# Side-chain swaps in a nanobody against a Thermococcus PqqD family protein

The site on this PqqD family protein from Thermococcus poses a mixed chemical problem. Aromatic and aliphatic side chains lie beside a strand and among acidic groups, so a binder must cover nonpolar surface while satisfying the polar atoms it buries. All structures described here, and all gains, losses and neutral effects, are computational estimates rather than measurements.

Target sequence: MEESLLFSPFYKPKIKPLHIISYSDYALCYDYSTGRIFTVNKMGELVLKYSNGSLTIKEIANYVKKDIDEEIDIEIITKDILEFIKHLSKLGLLQNDKEACE

Starting nanobody: EVQLVESGGGLVQPGGSLRLSCAASGRTFSIYDMGWFRQAPGKGRELVASISGSGRRTYYPDSVEGRFTISRDNAKRMVYLQMNSLRAEDTAVYYCAASMVGSRPDDYNYWGQGTQVTVSS

The predicted pose of the binder on its target:
């Protein structure tokens, strides 16, 4: 059920509350609910910060596109961000959405 | 989907050098940290080099530091591993891998098929 909602163009991911400490090329993240510590790279940090429940995956991908020098189709970046969000879901880092739980 | 294709493996004498290449296609390149891993017979995969998406930050374990150098060319969508002063214990299949979550080897989501490096006299 949750994975089928991740394919929806209307899905707006929201991460759980995390403590995020930014460095020059990566961010250190602490998940208060599990005590897990992990890192993400700068693009992963950007995606985490925009995963606030207000933006679709395509909208997040547009922000990522502005920050990279690569000439690449927005549809391809959107797939990259979707796959990252799926990974975050497997790590238990997404906040439950009532639509995601239906 | 990211496709990662390694090349440059082969047979080399101890003390010799090889340069591995990894060509990336099918996905955005500059958003990923890239890593080289190796797997020797009977052992698990181990990280031997990683490089941030920007190319500014690299990491090497003690076993290869000073001998191996990772680099990337984002315009060409390539990652390289220069391996110098090769030893018999460097014999392994070498894999290119990509991730945006970089705290552990298990966090790499995309992998190439591998290229064999054999160091033998």
């Amino acid at each position: 059920m949750e994975e089928s909602l991740l394919f929806s163009p209307f899905y707006k991911p929201k991460i759980k509350p995390l403590h995020i400490i930014s460095y020059s090329d990566y961010a250190l993240c602490y998940d208060y609910s599990t005590g897990r510590i992990f890192t993400v790279n700068k693009m992963g940090e950007l995606v985490l910060k925009y995963s606030n429940g207000s933006l679709t995956i395509k909208e997040i991908a547009n922000y990522v596109k502005k920050d990279i020098d690569e000439e690449i189709d927005i549809e391809i970046i959107t797939k990259d961000i979707l796959e990252f969000i799926k990974h975050l879901s497997k790590l238990g880092l997404l906040q439950n959405d009532k639509e995601a739980c239906e | 989907e990211v496709q990662l294709v390694e090349s440059g493996g082969g047979l080399v004498q101890p003390g010799g050098s090889l340069r591995l290449s990894c060509a990336a296609s099918g996905r955005t390149f500059s958003i990923y940290d890239m890593g080289w891993f190796r797997q020797a017979p009977g052992k698990g995969r181990e990280l031997v080099a990683s490089i941030s998406g920007s190319g500014r930050r690299t990491y090497y374990p003690d076993s290869v530091e000073g001998r191996f150098t990772i680099s990337r060319d984002n315009a060409k969508r390539m990652v390289y591993l220069q391996m110098n002063s090769l030893r018999a214990e460097d014999t392994a299949v070498y894999y290119c891998a990509a991730s945006m979550v970089g705290s552990r080897p298990d966090d790499y989501n995309y992998w190439g098929q591998g290229t064999q490096v054999t160091v033998s006299s």

Numbering is sequential along each chain, with no antibody scheme. Residues belong to the nanobody unless marked as the target's. Each design is made from, and compared with, the current lead, initially the starting nanobody.

## S30R/M100S

S30R/M100S is predicted to disfavor binding strongly. In the current lead, S30 of CDR1 hydrogen-bonds to target E70, while M100 of CDR3 pairs its backbone with target N41 and lies against target M43 and F84. The variant has no reliable pose. Serine would cover little of that nonpolar surface and arginine may crowd position 30, but the effects cannot be separated.

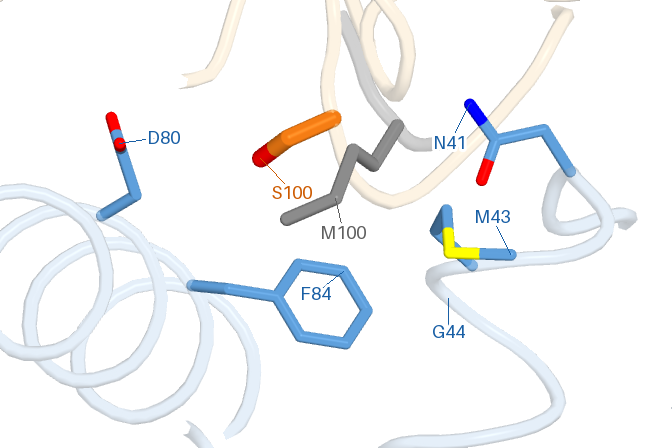
M100S laid onto the earlier pose beside target N41, M43 and F84, with the old side chain gray, the new one orange and target residues blue. Dashes in these pictures mark polar contacts in a single prediction; the discussion ignores those that don't recur across predictions.

## D33N

The model says D33N greatly weakens the interface. D33, in CDR1, rests against target N41 and hydrogen-bonds to it; with asparagine, the complex cannot be placed with confidence. The side chains are nearly the same shape, which suggests that the charge or accepting oxygens of the carboxylate matter.

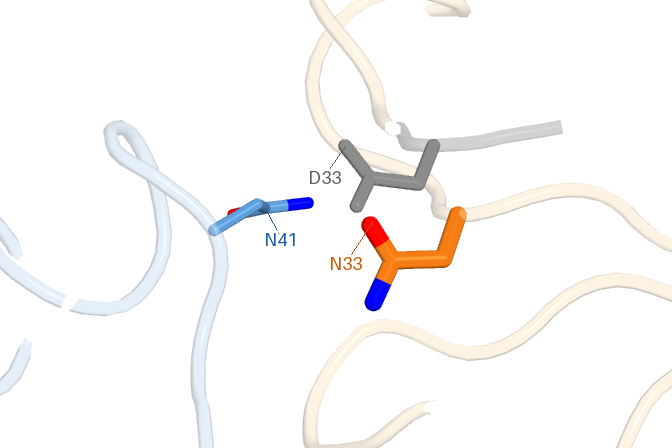
D33N beside target N41.

## R56S

R56S is expected to leave binding about the same. Arginine and serine at this CDR2 position both only graze target D25, so the positive charge apparently contributes little. The current lead stays.

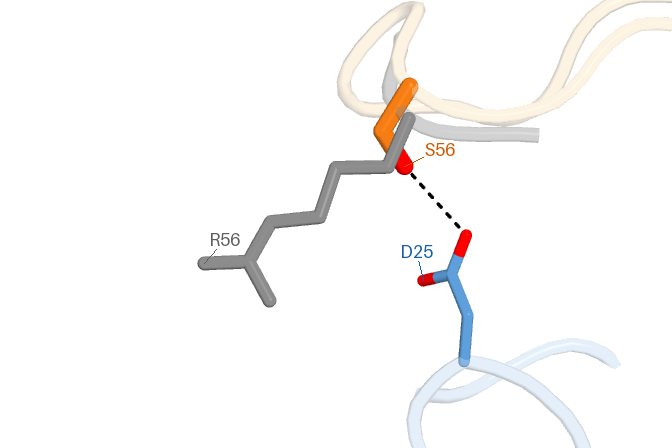
R56S beside target D25.

## T28H/N109H

T28H/N109H gives a large predicted loss in affinity. T28 in CDR1 lies against target I72 and hydrogen-bonds to target D80, while N109 in CDR3 touches target H87. No dependable pose emerges for the variant. A histidine ring may fit poorly where the small threonine sits, although either swap could be responsible.

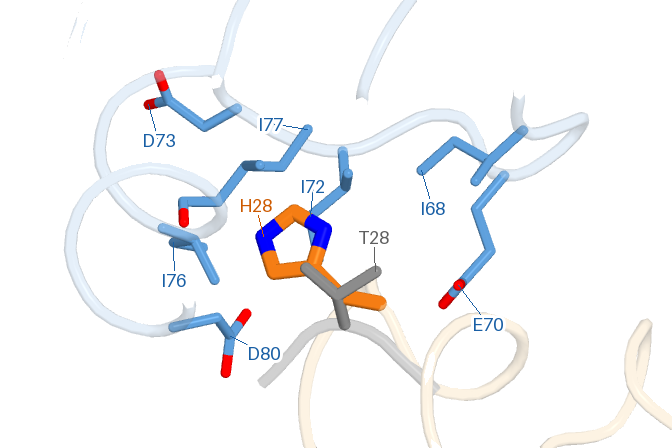
T28H laid onto the earlier pose, with target I72, I76, I77 and D80.

## G26S/S99Y

For this binder, G26S/S99Y hinders predicted binding. Position 26 in CDR1 trades a glancing contact with target I76 for one with target D80. In CDR3, S99 only brushes target N41, whereas Y99 makes a backbone hydrogen bond to it. Elsewhere, I31 gains contact with target I68 and R57 a salt bridge to target D25.

However, hydrogen bonds from Y32 to target D80 and from S52 to target D25 disappear, as does the contact of N109 with target H87. These losses seem to outweigh the gains.

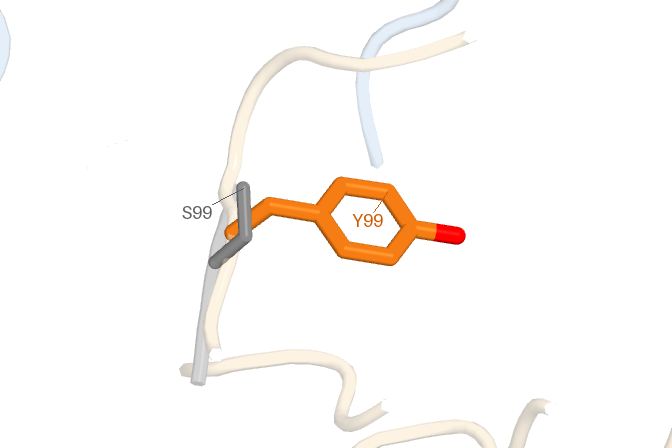
S99Y, with no target residue close enough to draw.

## S30D

S30D is computed to disfavor binding heavily. Serine hydrogen-bonds to target E70, and the aspartate variant yields no trustworthy pose. Replacing a hydroxyl donor with a carboxylate beside an acidic loop plausibly causes repulsion. Since the arginine-containing design also fares badly, small size and neutrality may both count here.

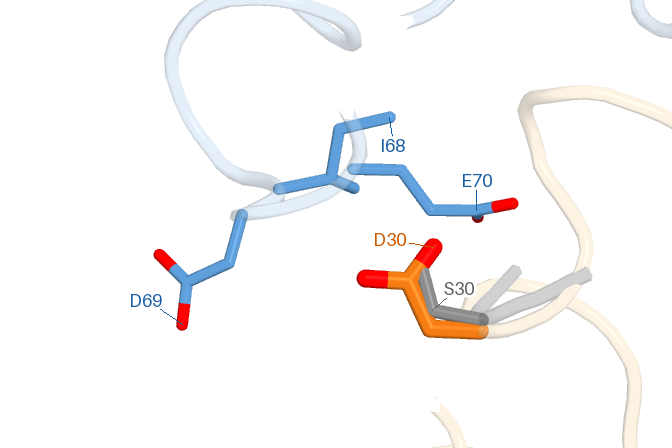
S30D laid onto the earlier pose, with target I68, D69 and E70.

## Y32Q/D107Y

In the model, Y32Q/D107Y weakens the interface severely. Y32 in CDR1 leans on target D80 and hydrogen-bonds to it, while D107 in CDR3 only skirts target R36 and H87. The variant's placement is uncertain. Glutamine may lack the reach of tyrosine, but removing an acid near the target's arginine could also contribute.

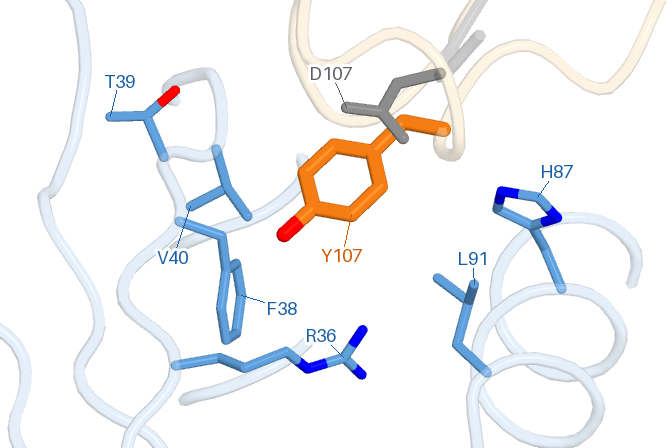
D107Y with target R36, F38 and H87.

## M100I

M100I is expected to worsen binding sharply. Methionine fits against target N41, M43 and F84, whereas isoleucine leaves no convincing pose. Hydrophobicity alone thus appears insufficient: a long, flexible chain may reach where a β-branched one cannot.

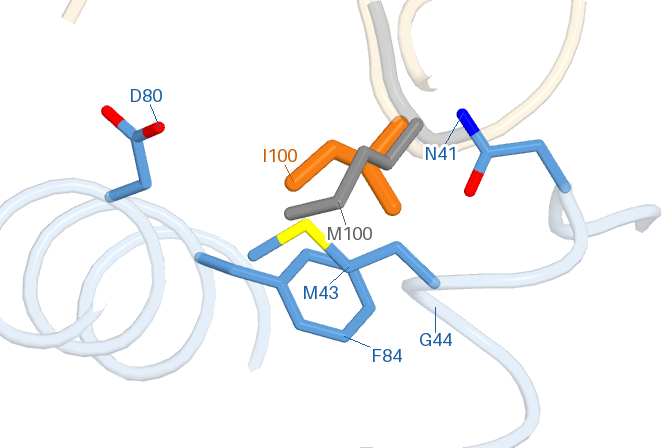
M100I with target N41, M43, G44 and F84.

## G53S

G53S brings a computed gain in affinity and becomes the current lead. Neither residue at this CDR2 position touches the target steadily, and the variant loses the packing of I31 on target D80 and of R57 on target D25. The contacts do not explain the gain, although serine might restrain the loop.

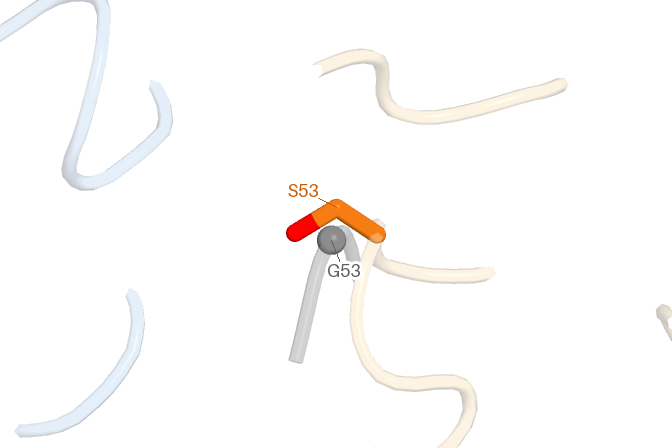
G53S, with no target residue within drawing distance.

## Y32D

Y32D is predicted to hinder binding greatly. Tyrosine hydrogen-bonds to target D80, but aspartate makes no stable contact and the pose shifts. T28 loses its hydrogen bond to target D80, and I31 loses its backbone bond to target N41 and its packing on target M43. Like glutamine, aspartate lacks the ring that presumably holds a donor in place, and its charge may also repel the target's acid.

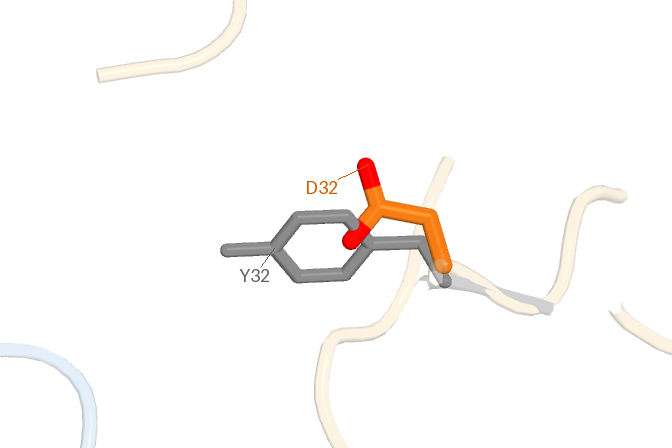
Y32D with the old binder laid onto the new pose and no target residue near enough to draw.

## D33G/N109I

D33G/N109I markedly disfavors modelled binding. Glycine gives up the hydrogen bond to target N41 and scarcely reaches it. I109 keeps the contact with target H87 and adds target F84, while R56 gains a salt bridge to target D25. Given the D33N result, removing the aspartate is the likelier cause, though this design cannot establish that.

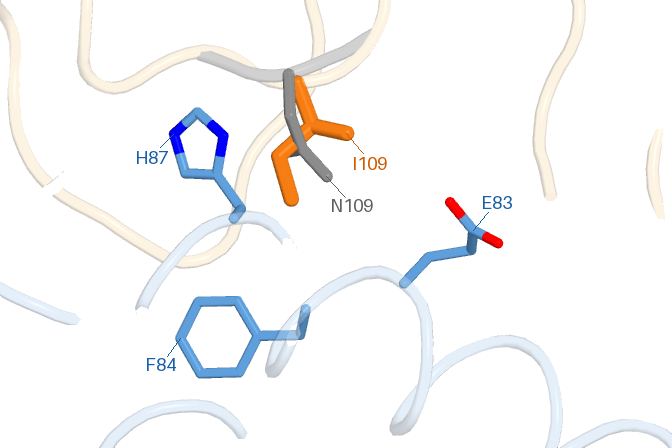
N109I with target E83, F84 and H87.

## D33E

The model indicates that D33E weakens the interface drastically. Glutamate preserves the charge of the aspartate that bonds to target N41, yet no reliable pose results. Together with the asparagine and glycine variants, this suggests a need for a carboxylate at just the reach of aspartate.

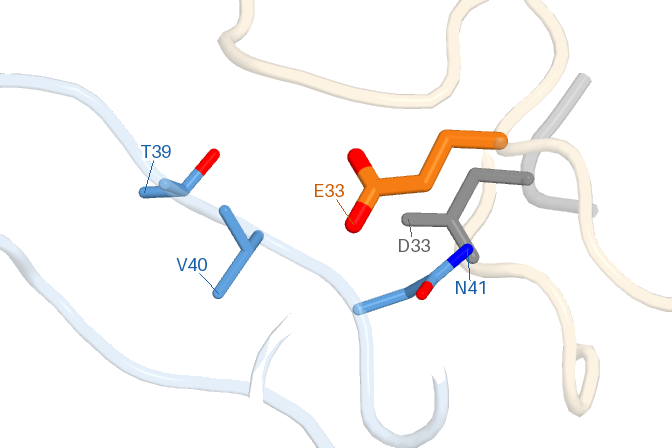
D33E with target T39, V40 and N41.

## V101I/Y110I

V101I/Y110I, both in CDR3, is expected to improve binding and becomes the current lead. V101 touches target V40 and F84; the larger isoleucine also reaches target F38 and L91. Y110 lightly brushes target D80 and E83, whereas I110 has no lasting contact. T28 also gains contact with target I77. Fuller coverage of the nonpolar patch is a plausible explanation, but neither swap is tested alone.

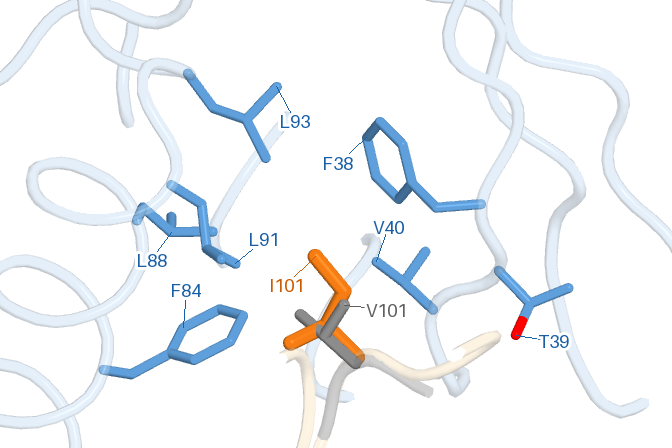
V101I with target F38, V40, F84 and L91.

## I31G/R104H

I31G/R104H gives a predicted loss in affinity. In CDR1, glycine keeps the backbone hydrogen bond to target N41 but abandons the packing of I31 on target M43 and I68, although T28 now touches target M43. In CDR3, histidine removes the like-charge approach of R104 to target R36 and makes no steady contact itself. Any electrostatic relief may be smaller than the cost of the lost packing.

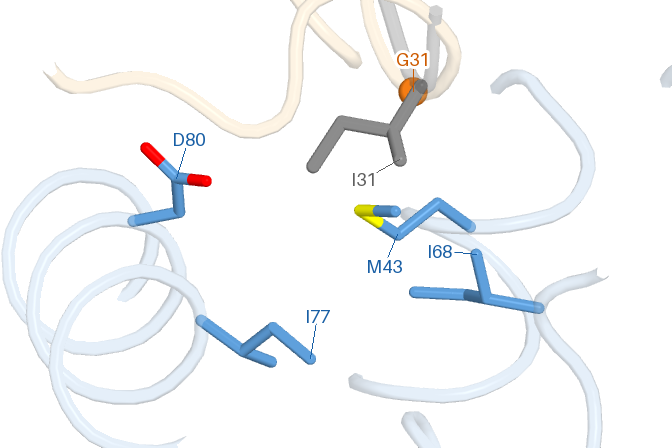
I31G with target M43, I68, I77 and D80.

## M100P/I101V

M100P/I101V hinders computed binding severely, leaving no dependable pose. In the current lead, M100 pairs its backbone with target N41 and covers target M43, G44 and F84, while I101 covers target F38, V40, F84 and L91. Proline lacks both a backbone NH and the reach of methionine. It is the likelier cause, since earlier leads accommodate V101.

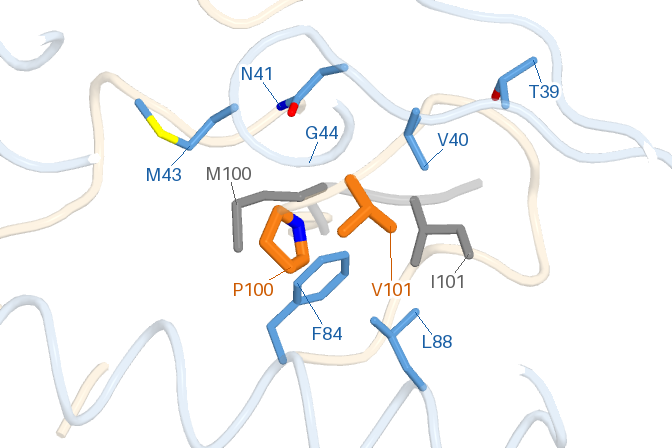
M100P/I101V laid onto the earlier pose, with target V40, N41, M43 and F84.

## N109L/I110Y

N109L/I110Y is predicted to favor binding and is carried forward. Leucine keeps the contact of asparagine with target H87 and extends it to target E83. The restored Y110 again grazes target D80 and E83. Elsewhere, T28 loses contact with target I77, and E1 approaches the like-charged target E83. Broader packing by leucine may explain the gain, though the tyrosine could share in it.

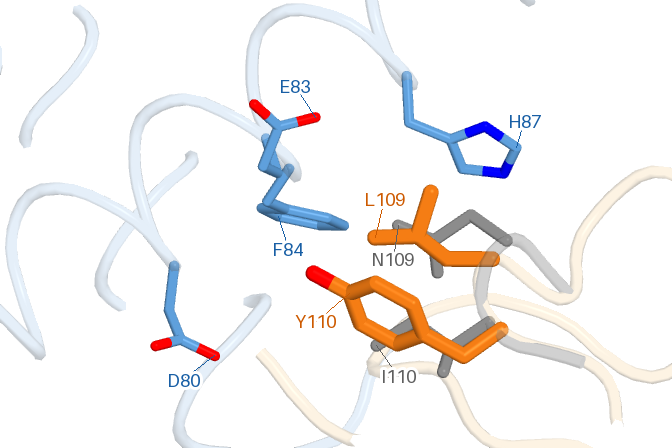
N109L/I110Y with target D80, E83, F84 and H87.

## The resulting nanobody

The best design differs from the start by G53S/V101I/N109L. Its modelled interface is confident, and its predicted binding is far better.

Final sequence: EVQLVESGGGLVQPGGSLRLSCAASGRTFSIYDMGWFRQAPGKGRELVASISSSGRRTYYPDSVEGRFTISRDNAKRMVYLQMNSLRAEDTAVYYCAASMIGSRPDDYLYWGQGTQVTVSS

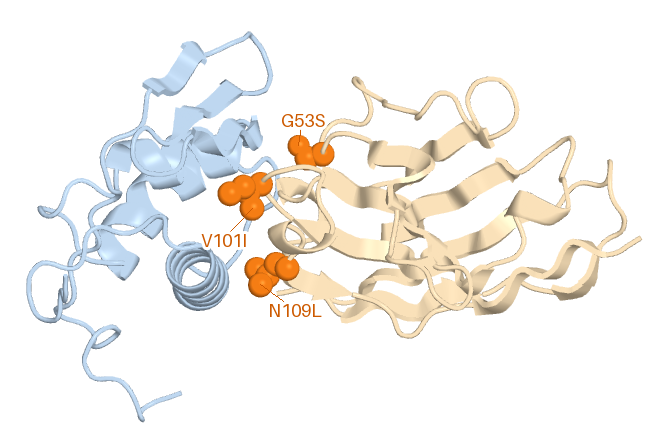
The final complex, with the target pale blue, the nanobody pale orange and side chains that differ from the start as orange spheres.

## What the target asks of a binder

The predictions favor an interface centered on target N41, with backbone hydrogen bonds from I31 and M100, a short carboxylate at position 33, and neighboring backbone pairing between G102 and target T39. Around this polar core they favor nonpolar side chains: flexible methionine at 100 against target M43 and F84 and, on evidence from paired swaps, isoleucine at 31, isoleucine at 101 over target F38, V40, F84 and L91, and leucine at 109 beside target H87.

Target D80 appears best served by the hydroxyls of T28 and Y32. At the margins, the final model places salt bridges from R57 to target D25 and from D107 to target R36. Serine is preferred to glycine at 53 for reasons the contacts leave open, and position 56 tolerates losing its charge.

The predictions argue against acids at 30 or 32, against branching or proline at 100, and against even conservative replacement of D33.